Client: The target is an Actinomycetota protein containing a pyridine nucleotide-disulphide oxidoreductase dimerisation domain: MLVSTHYYSDVAYGWALEDTTSFCKLLADRSTRTLVGAHIIGPHASSLIQQLIQGIRYDRTIDEMATGQYYIHPALGEVIENALLGFGAA

The starting nanobody, numbered sequentially, is: QVQLQESGGGLVQPGGSLRLSCAASGSISEALAMGWYRQVPGKERELVATINIGGNTRFADSARGRFTISRGNAKNTVYLQMNNLKPEDTAVYYCWSLWESNFLEGTWGQGTQVTVSS

The predicted pose of the binder on its target:
């Protein structure tokens, strides 16, 4: 089981909000590198998790979710991008 | 609360076959993914096979070519057909399912013993 945690304050938008406590914690299966859990605590959590549900629906790995789309900057969606990249390369 | 009911485990000779069944209850939605993990005492649970809501399947290397996974006609039902079973397939097999709520969370069954012995 792989785990990746990133805070809203780790991205420009979250920093600008001065949010020091909100975070995204993702869990992935080591063998398939597919997402098996996502815990987002903070503003807009349900909206942020929706992109991960789409990724699961279309059978994307954590790597494909991280690099297979453009993440708008500055935006809270970059927390998801950073958390996905935080699993490291396959 | 989602609950998983598993069946189909047992004792079988090498080269034999078993079919595991799992049904989820307690949810009005379809699971984002369902599948099977297995555990040998003293080791971590390992993935055997999964099928996502879109119908895509994934298999552990040890299972590829011998096992198949399918969704049943009933909502949130999954089957694992295990053919050409080997002694190293002996384990407790757990049904697993992935659900959305306020977050993405997995649910586990109670497990069913599969024993392959001569």
């Amino acid at each position: 089981m792989l785990v990746s945690t990133h805070y809203y304050s780790d991205v420009a938008y979250g920093w600008a909000l001065e949010d020091t406590t909100s975070f995204c914690k993702l869990l992935a299966d080591r063998s398939t590198r597919t997402l098996v859990g996502a815990h987002i605590i903070g503003p807009h959590a349900s909206s942020l998790i929706q992109q991960l549900i789409q990724g699961i629906r279309y059978d994307r790995t954590i790597d494909e979710m991280a690099t297979g789309q453009y993440y708008i900057h500055p935006a809270l969606g970059e927390v998801i991008e950073n958390a996905l990249l935080g699993f490291g390369a396959a | 609360q989602v609950q998983l009911q598993e069946s189909g485990g047992g004792l079988v000779q090498p080269g034999g076959s078993l079919r595991l069944s799992c049904a989820a209850s307690g949810s009005i939605s379809e699971a984002l993914a369902m599948g099977w993990y297995r555990q040998v005492p003293g080791k971590e649970r390992e993935l055997v096979a999964t099928i996502n809501i879109g119908g895509n399947t994934r298999f552990a290397d040890s299972a590829r070519g011998r096992f198949t996974i399918s969704r049943g006609n009933a909502k949130n039902t999954v089957y694992l057909q295990m053919n050409n079973l080997k002694p190293e397939d002996t384990a407790v097999y757990y049904c697993w399912s992935l659900w959305e709520s306020n977050f993405l969370e997995g649910t586990w069954g109670q497990g069913t013993q599969v024993t392959v012995s001569s």

Consultant: All structures and binding effects here are model predictions, not measurements.

Client: Binder Arg58 in CDR2 salt-bridges target Asp59. In CDR3, Leu98 grazes target Val36 and Glu100 contacts target Ile53. Is predicted binding better after Arg58→Lys, Leu98→Lys and Glu100→Asn?

Consultant: No, it's predicted to be far worse, with no reliable pose. Lysine keeps arginine's charge but offers fewer hydrogen bonds, and Lys98 may bring charge into a greasy patch.

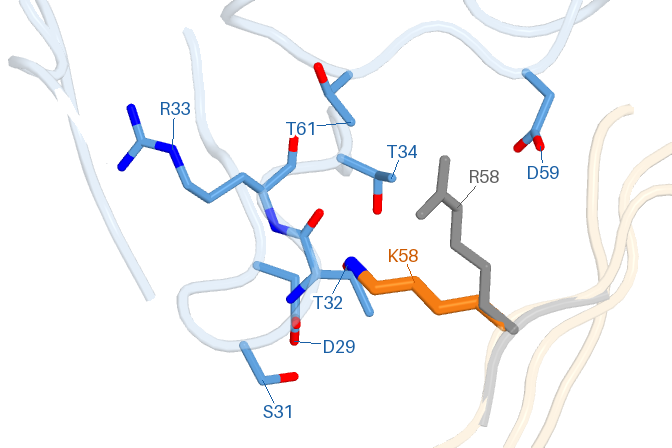
Arg58→Lys overlaid on the earlier pose near target Asp59, with the old side chain gray, the new orange and target residues blue. Throughout, dashed lines are the polar contacts of just the one model drawn; the text counts only contacts that most of the models share.

Client: Classify the mutant with Gly54→Asn, Phe103→Tyr and Gly106→Ala by predicted affinity. The glycines skim target Arg57 and Val36 respectively; Phe103 rests on target His39.

Consultant: Affinity-enhancing, by prediction, so this becomes the current lead. Asn54 hydrogen-bonds to target Arg57's backbone, Tyr103 adds target Ile41, and Ala106 still only skims. Either new contact could help.

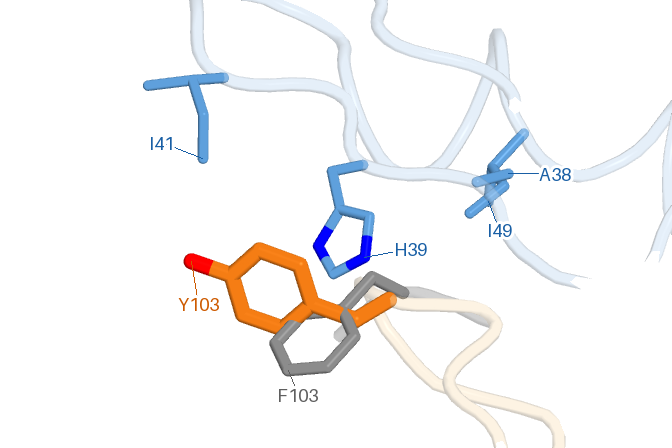
Phe103→Tyr beside target His39 and Ile41.

Client: Would Asn52→Arg, Leu98→Tyr and Ser101→Ala be expected to raise or lower binding relative to the current lead? Asn52 hydrogen-bonds to the target backbone at Ile56 and Arg57, Leu98 now contacts target Val36, and Ser101 brushes target Ile49.

Consultant: Lower it sharply, by prediction. No credible complex emerges; perhaps tyrosine is too bulky at 98.

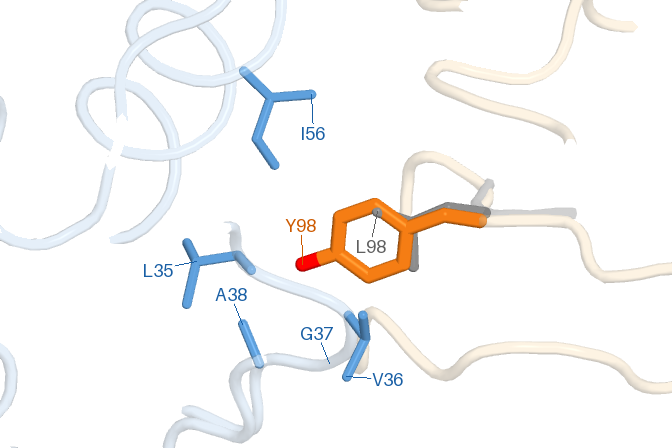
Leu98→Tyr near target Val36 and Ile56.

Client: I'm tempted to drop Leu98→Gly with Leu104→Tyr. Leu98 meets target Val36; Leu104 lies against target Ile49 and Ile53 and pairs backbones with target Ala38. Would I miss a better binder?

Consultant: No, predicted binding declines steeply, without a dependable pose. Glycine removes packing, while tyrosine may overfill leucine's hydrophobic site.

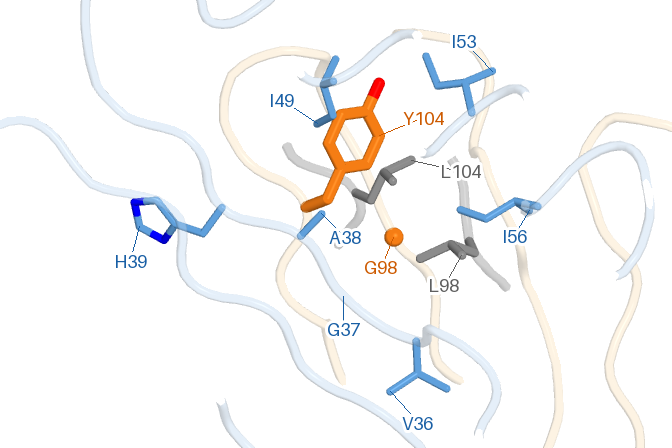
Leu104→Tyr and Leu98→Gly near target Val36, Ala38 and Ile53.

Client: Is modelled binding better after Leu32→Asp, Ile53→Leu and Ser101→Tyr? Leu32, in CDR1, covers target Ile53, Ile56 and Arg57; binder Ile53 also meets that arginine, and Ser101 brushes target Ile49.

Consultant: No, it's computed to be much worse, and the placement is uncertain. Burying aspartate against isoleucines is plausibly costly.

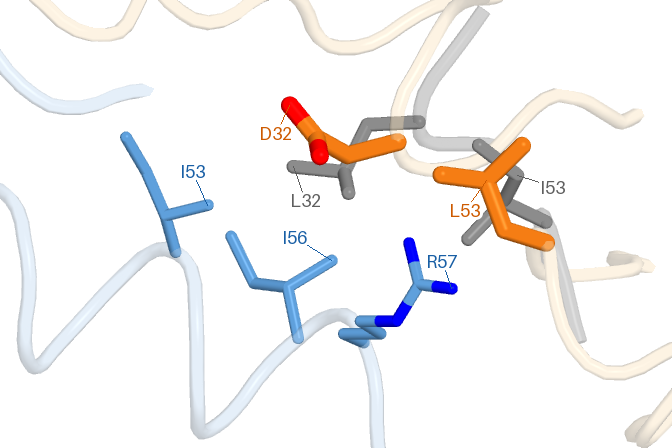
Leu32→Asp and Ile53→Leu by target Ile53, Ile56 and Arg57.

Client: How would you classify Asn52→Arg with Leu98→Ile? Asn52 holds the target backbone, and Leu98 contacts target Val36.

Consultant: Affinity-enhancing in the model, making it the current lead. Arg52 trades its backbone bonds for a hydrogen bond to target Thr34 and a salt bridge to target Asp59. Ile98 meets target Ile56, and framework Glu44 pairs with target Arg30, though Asn54 loses its bond. Arg52's earlier setback therefore probably reflects its companion edits.

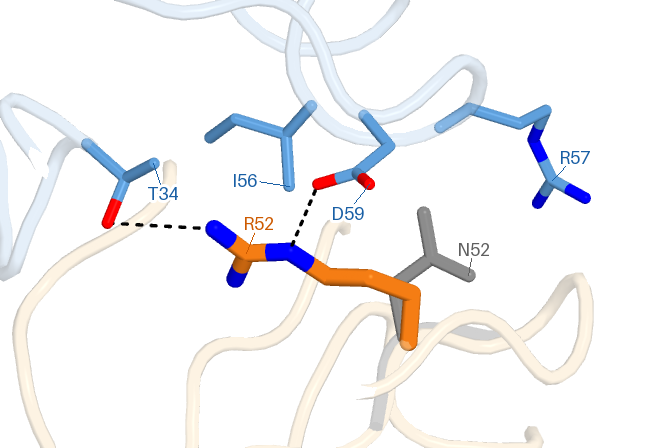
Asn52→Arg near target Thr34 and Asp59.

Client: Would Arg52→Tyr, Trp96→Val and Glu100→Trp be predicted to raise or lower binding? Arg52 pairs with target Asp59, Glu100 with target Arg57, and Trp96 contacts target Val36 and hydrogen-bonds to its backbone.

Consultant: Lower it greatly, the model suggests, with no convincing pose. Removing two salt bridges and tryptophan's hydrogen bond could explain that.

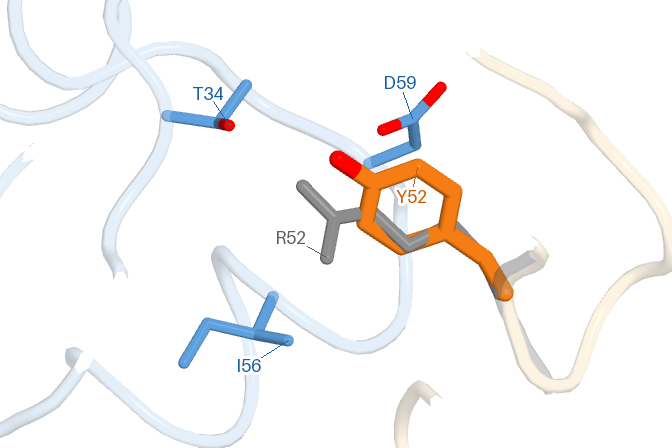
Arg52→Tyr overlaid on the earlier pose near target Thr34 and Asp59.

Client: Would skipping Tyr103→Phe, Leu104→Ile and Ala106→Phe cost me a better binder? Tyr103 now contacts target Ser46 and Ile49; Leu104 spans target Ala38, Ile49, Leu52, Ile53 and Ile56; Ala106 meets target Val36.

Consultant: No, predicted binding falls heavily. Phe103 adds target Ala45 and Phe106 spreads along the target's Leu35–Ala38 stretch, but Ile104 retains only target Ile49 and Ile53, losing the backbone bond. Isoleucine's branching or Phe106's bulk may dislodge it.

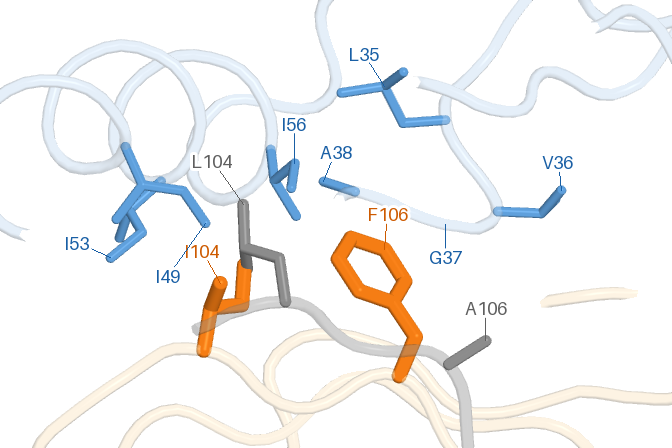
Leu104→Ile and Ala106→Phe near target Val36, Ala38 and Ile53.

Client: Is computed binding better after Tyr103→Met and Ala106→Met? Tyr103 sits on target Ser46 and Ile49, Ala106 on target Val36.

Consultant: No, it's predicted to be worse. Met103 adds target Ala45 and Met106 reaches target Met1, but binder Trp96 loses its hydrogen bond and Leu32 leaves target Ile53. The new contacts may disturb better ones.

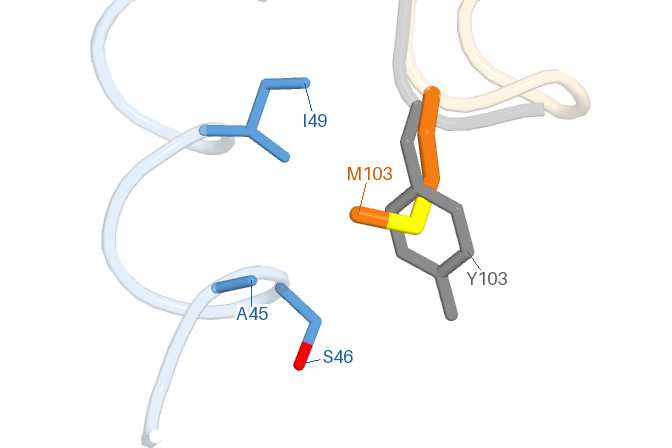
Tyr103→Met beside target Ala45, Ser46 and Ile49.

Client: Classify the mutant with Arg52→Asn, Asn56→Asp and Ile98→Val. Arg52 and Asn56 both engage target Asp59, while Ile98 contacts target Ile56.

Consultant: Strongly affinity-enhancing, as modelled, and now the current lead. Asn52 and Asn54 regain their bonds to the target backbone, framework Leu47 adds one to target Asp29, and Val98 makes only light contact. The restored bonding may help. Asp56 sits near target Asp59, a like-charge pairing that doesn't explain the gain.

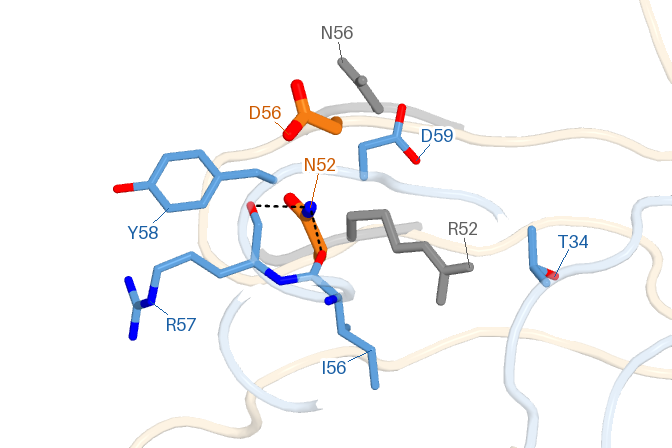
Arg52→Asn and Asn56→Asp near target Ile56, Arg57 and Asp59.

Client: Are Asn52→Leu, Arg58→Asn and Phe59→His expected to raise or lower binding? Asn52 bonds to the target backbone, Arg58 grips target Asp59, and Phe59 grazes target Thr32.

Consultant: Lower it substantially, as computed; no trustworthy pose appears. Leucine's side chain cannot hydrogen-bond and asparagine cannot salt-bridge, so CDR2 probably loses its hold.

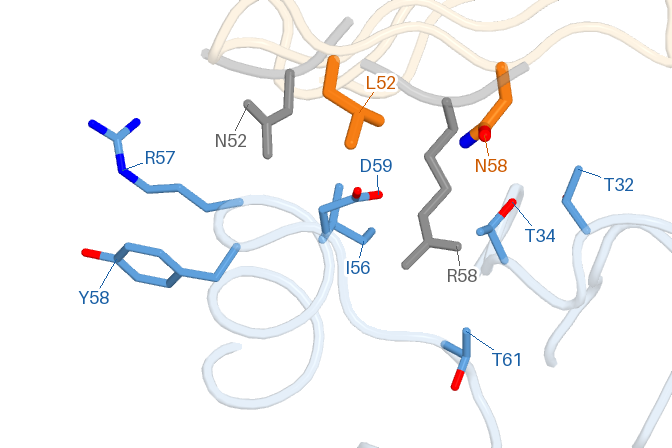
Arg58→Asn and Asn52→Leu near target Arg57 and Asp59.

Client: If I drop Leu32→Tyr, Asn54→Lys and Tyr103→Ser, do I miss an improvement? Leu32 and Asn54 both meet target Arg57; Tyr103 covers target Ala45, Ser46 and Ile49.

Consultant: No, expected binding is far weaker and the pose unresolved. Lysine may repel target Arg57, and serine gives up the ring's packing.

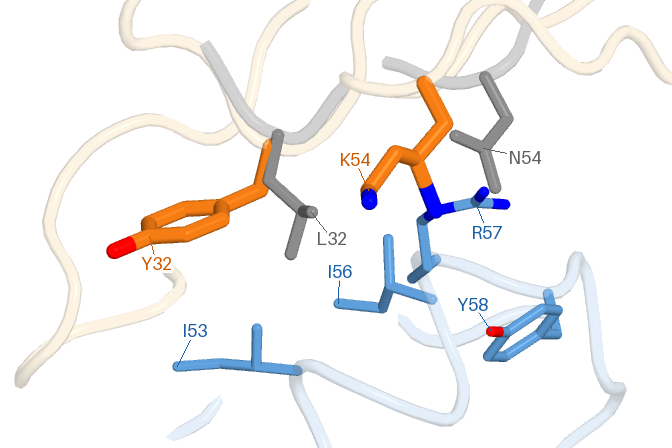
Leu32→Tyr and Asn54→Lys by target Ile56 and Arg57.

Client: Is predicted binding better after Phe59→Leu and Trp96→Met? Phe59 grazes target Thr32; Trp96 holds target Val36.

Consultant: No, much worse by prediction, with no settled pose. Methionine lacks tryptophan's ring and hydrogen-bond donor, a likelier cause than the marginal contact at 59.

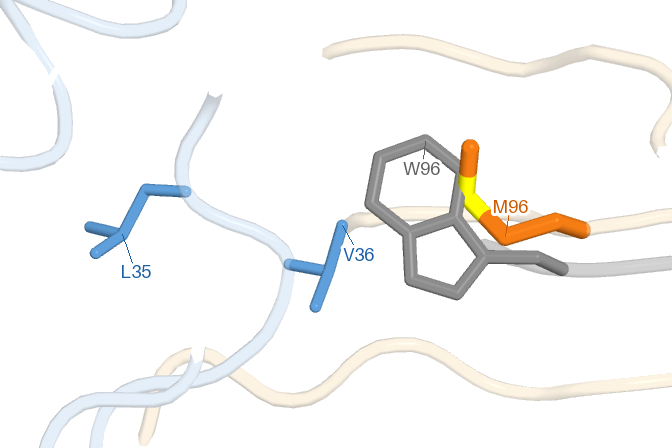
Trp96→Met beside target Leu35 and Val36.

Client: Which class fits Tyr103→His with Leu104→Gln? Both original residues contact target Ile49, and Leu104 also reaches target Leu52, Ile53 and Ile56.

Consultant: Strongly affinity-reducing, the model says, without a reliable placement. Polar glutamine probably suits that hydrophobic cluster poorly, though histidine may contribute.

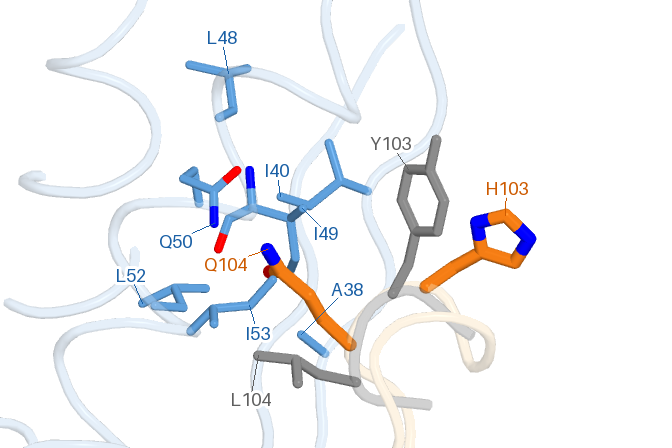
Leu104→Gln and Tyr103→His overlaid on the earlier pose near target Ile49 and Ile53.

Client: Would Tyr103→Arg and Glu105→Ile be expected to raise or lower binding? Tyr103 covers target Ala45, Ser46 and Ile49; Glu105 contacts target His39.

Consultant: Lower it markedly, in the prediction. Ile105 keeps that contact, but Arg103 only skims target Ala38, His39, Ile40 and Ile49, suggesting lost packing is responsible.

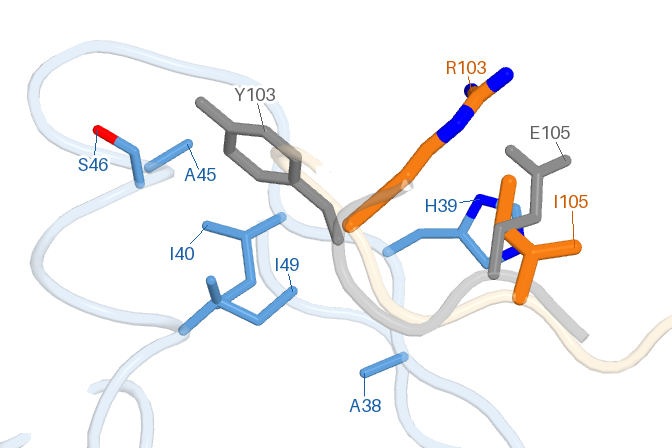
Tyr103→Arg and Glu105→Ile near target His39 and Ile49.

Client: I'm tempted to drop Leu32→Tyr, Asn54→Glu and Glu105→Asn. Leu32 and Asn54 meet target Arg57, and Glu105 target His39. Would I miss anything better?

Consultant: No, computed binding drops sharply, with no believable pose. Glutamate complements target Arg57's charge, but its side chain cannot donate asparagine's backbone hydrogen bond. Tyr32 may also crowd the site.

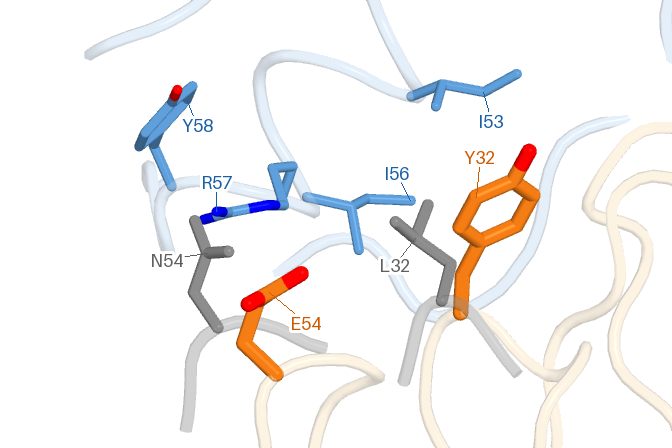
Leu32→Tyr and Asn54→Glu near target Ile56 and Arg57.

Client: Is modelled binding better after Asn54→Gly, Glu100→Asp and Tyr103→Leu? Asn54 bonds to target Arg57's backbone, Glu100 pairs with its side chain, and Tyr103 contacts target Ile49.

Consultant: No, far worse in the prediction, and the pose is doubtful. The starting design tolerates Gly54, so aspartate's shorter reach or the missing ring may matter more.

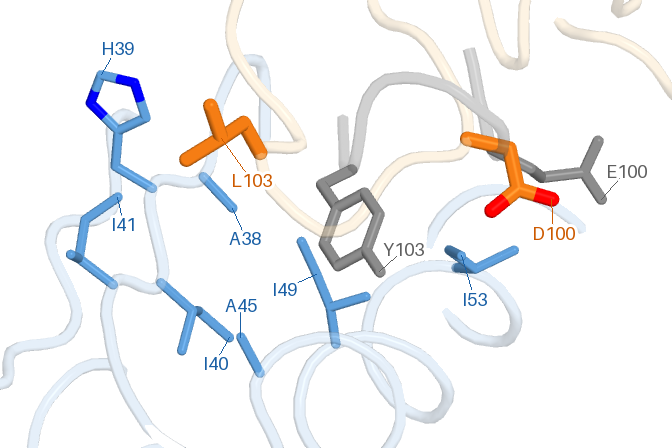
Tyr103→Leu and Glu100→Asp near target Ile49 and Ile53.

Client: Classify the mutant with Leu32→Phe, Asn52→Lys and Asp56→Glu. Leu32 and Asn52 both engage target Ile56 and Arg57; Asp56 adjoins target Asp59.

Consultant: Heavily affinity-reducing, as computed, with no secure pose. An earlier lead accommodates arginine at 52, so positive charge alone is an unlikely cause; Phe32's bulk is one candidate.

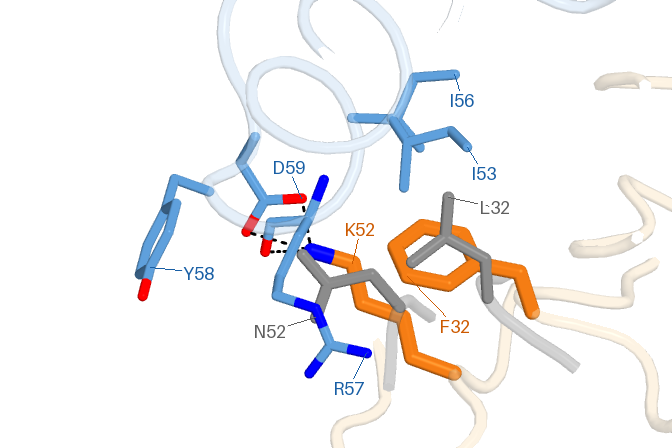
Asn52→Lys and Leu32→Phe near target Ile56, Arg57 and Asp59.

Client: Would Leu32→Trp and Glu100→Gly be predicted to raise or lower binding? Both original residues contact target Ile53 and Arg57.

Consultant: Lower it greatly, as modelled, leaving no clear pose. Tryptophan may not fit, and glycine forfeits the salt bridge.

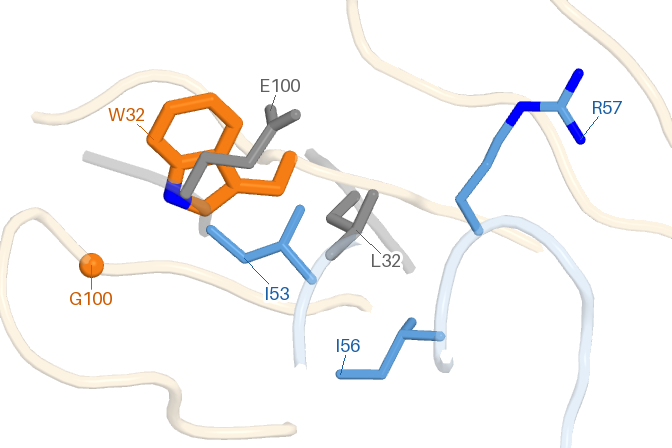
Leu32→Trp and Glu100→Gly by target Ile53 and Arg57.

Client: Which design is best overall?

Consultant: The current lead, carrying Gly54→Asn, Asn56→Asp, Leu98→Val, Phe103→Tyr and Gly106→Ala. It is predicted to bind far better than the start, with a confidently modelled interface: QVQLQESGGGLVQPGGSLRLSCAASGSISEALAMGWYRQVPGKERELVATININGDTRFADSARGRFTISRGNAKNTVYLQMNNLKPEDTAVYYCWSVWESNYLEATWGQGTQVTVSS

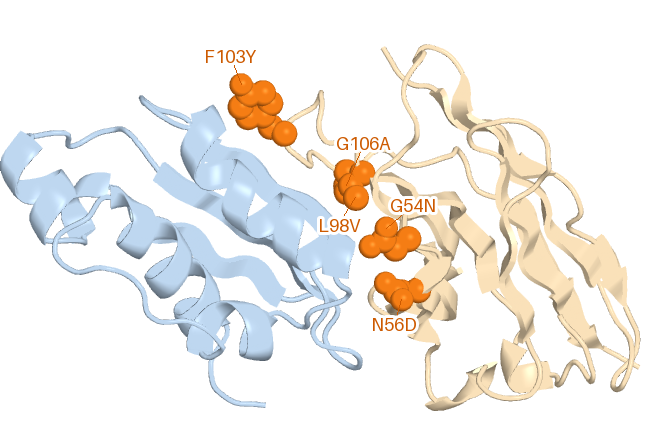
The final complex, with the target pale blue, the binder pale orange and side chains differing from the start as orange spheres.

Client: What does this target want from a binder?

Consultant: The predictions favor leucines at binder positions 32 and 104 against the target's hydrophobic helix around Ile53 and Ile56, with Leu104 also pairing backbones with target Ala38. They favor Trp96 on target Val36, an aromatic residue at 103 beside target Ile49, and modest side chains at 98 and 106.

For polar contacts, they favor Asn52 and Asn54 bonding to the target backbone, and salt bridges from binder Arg58, Glu100 and Glu44 to target Asp59, Arg57 and Arg30 respectively.

They disfavor rings or an acid at 32, replacing Leu104 or Trp96, and shortening Arg58 or Glu100. Since edits always come in groups, each single-position preference remains an inference.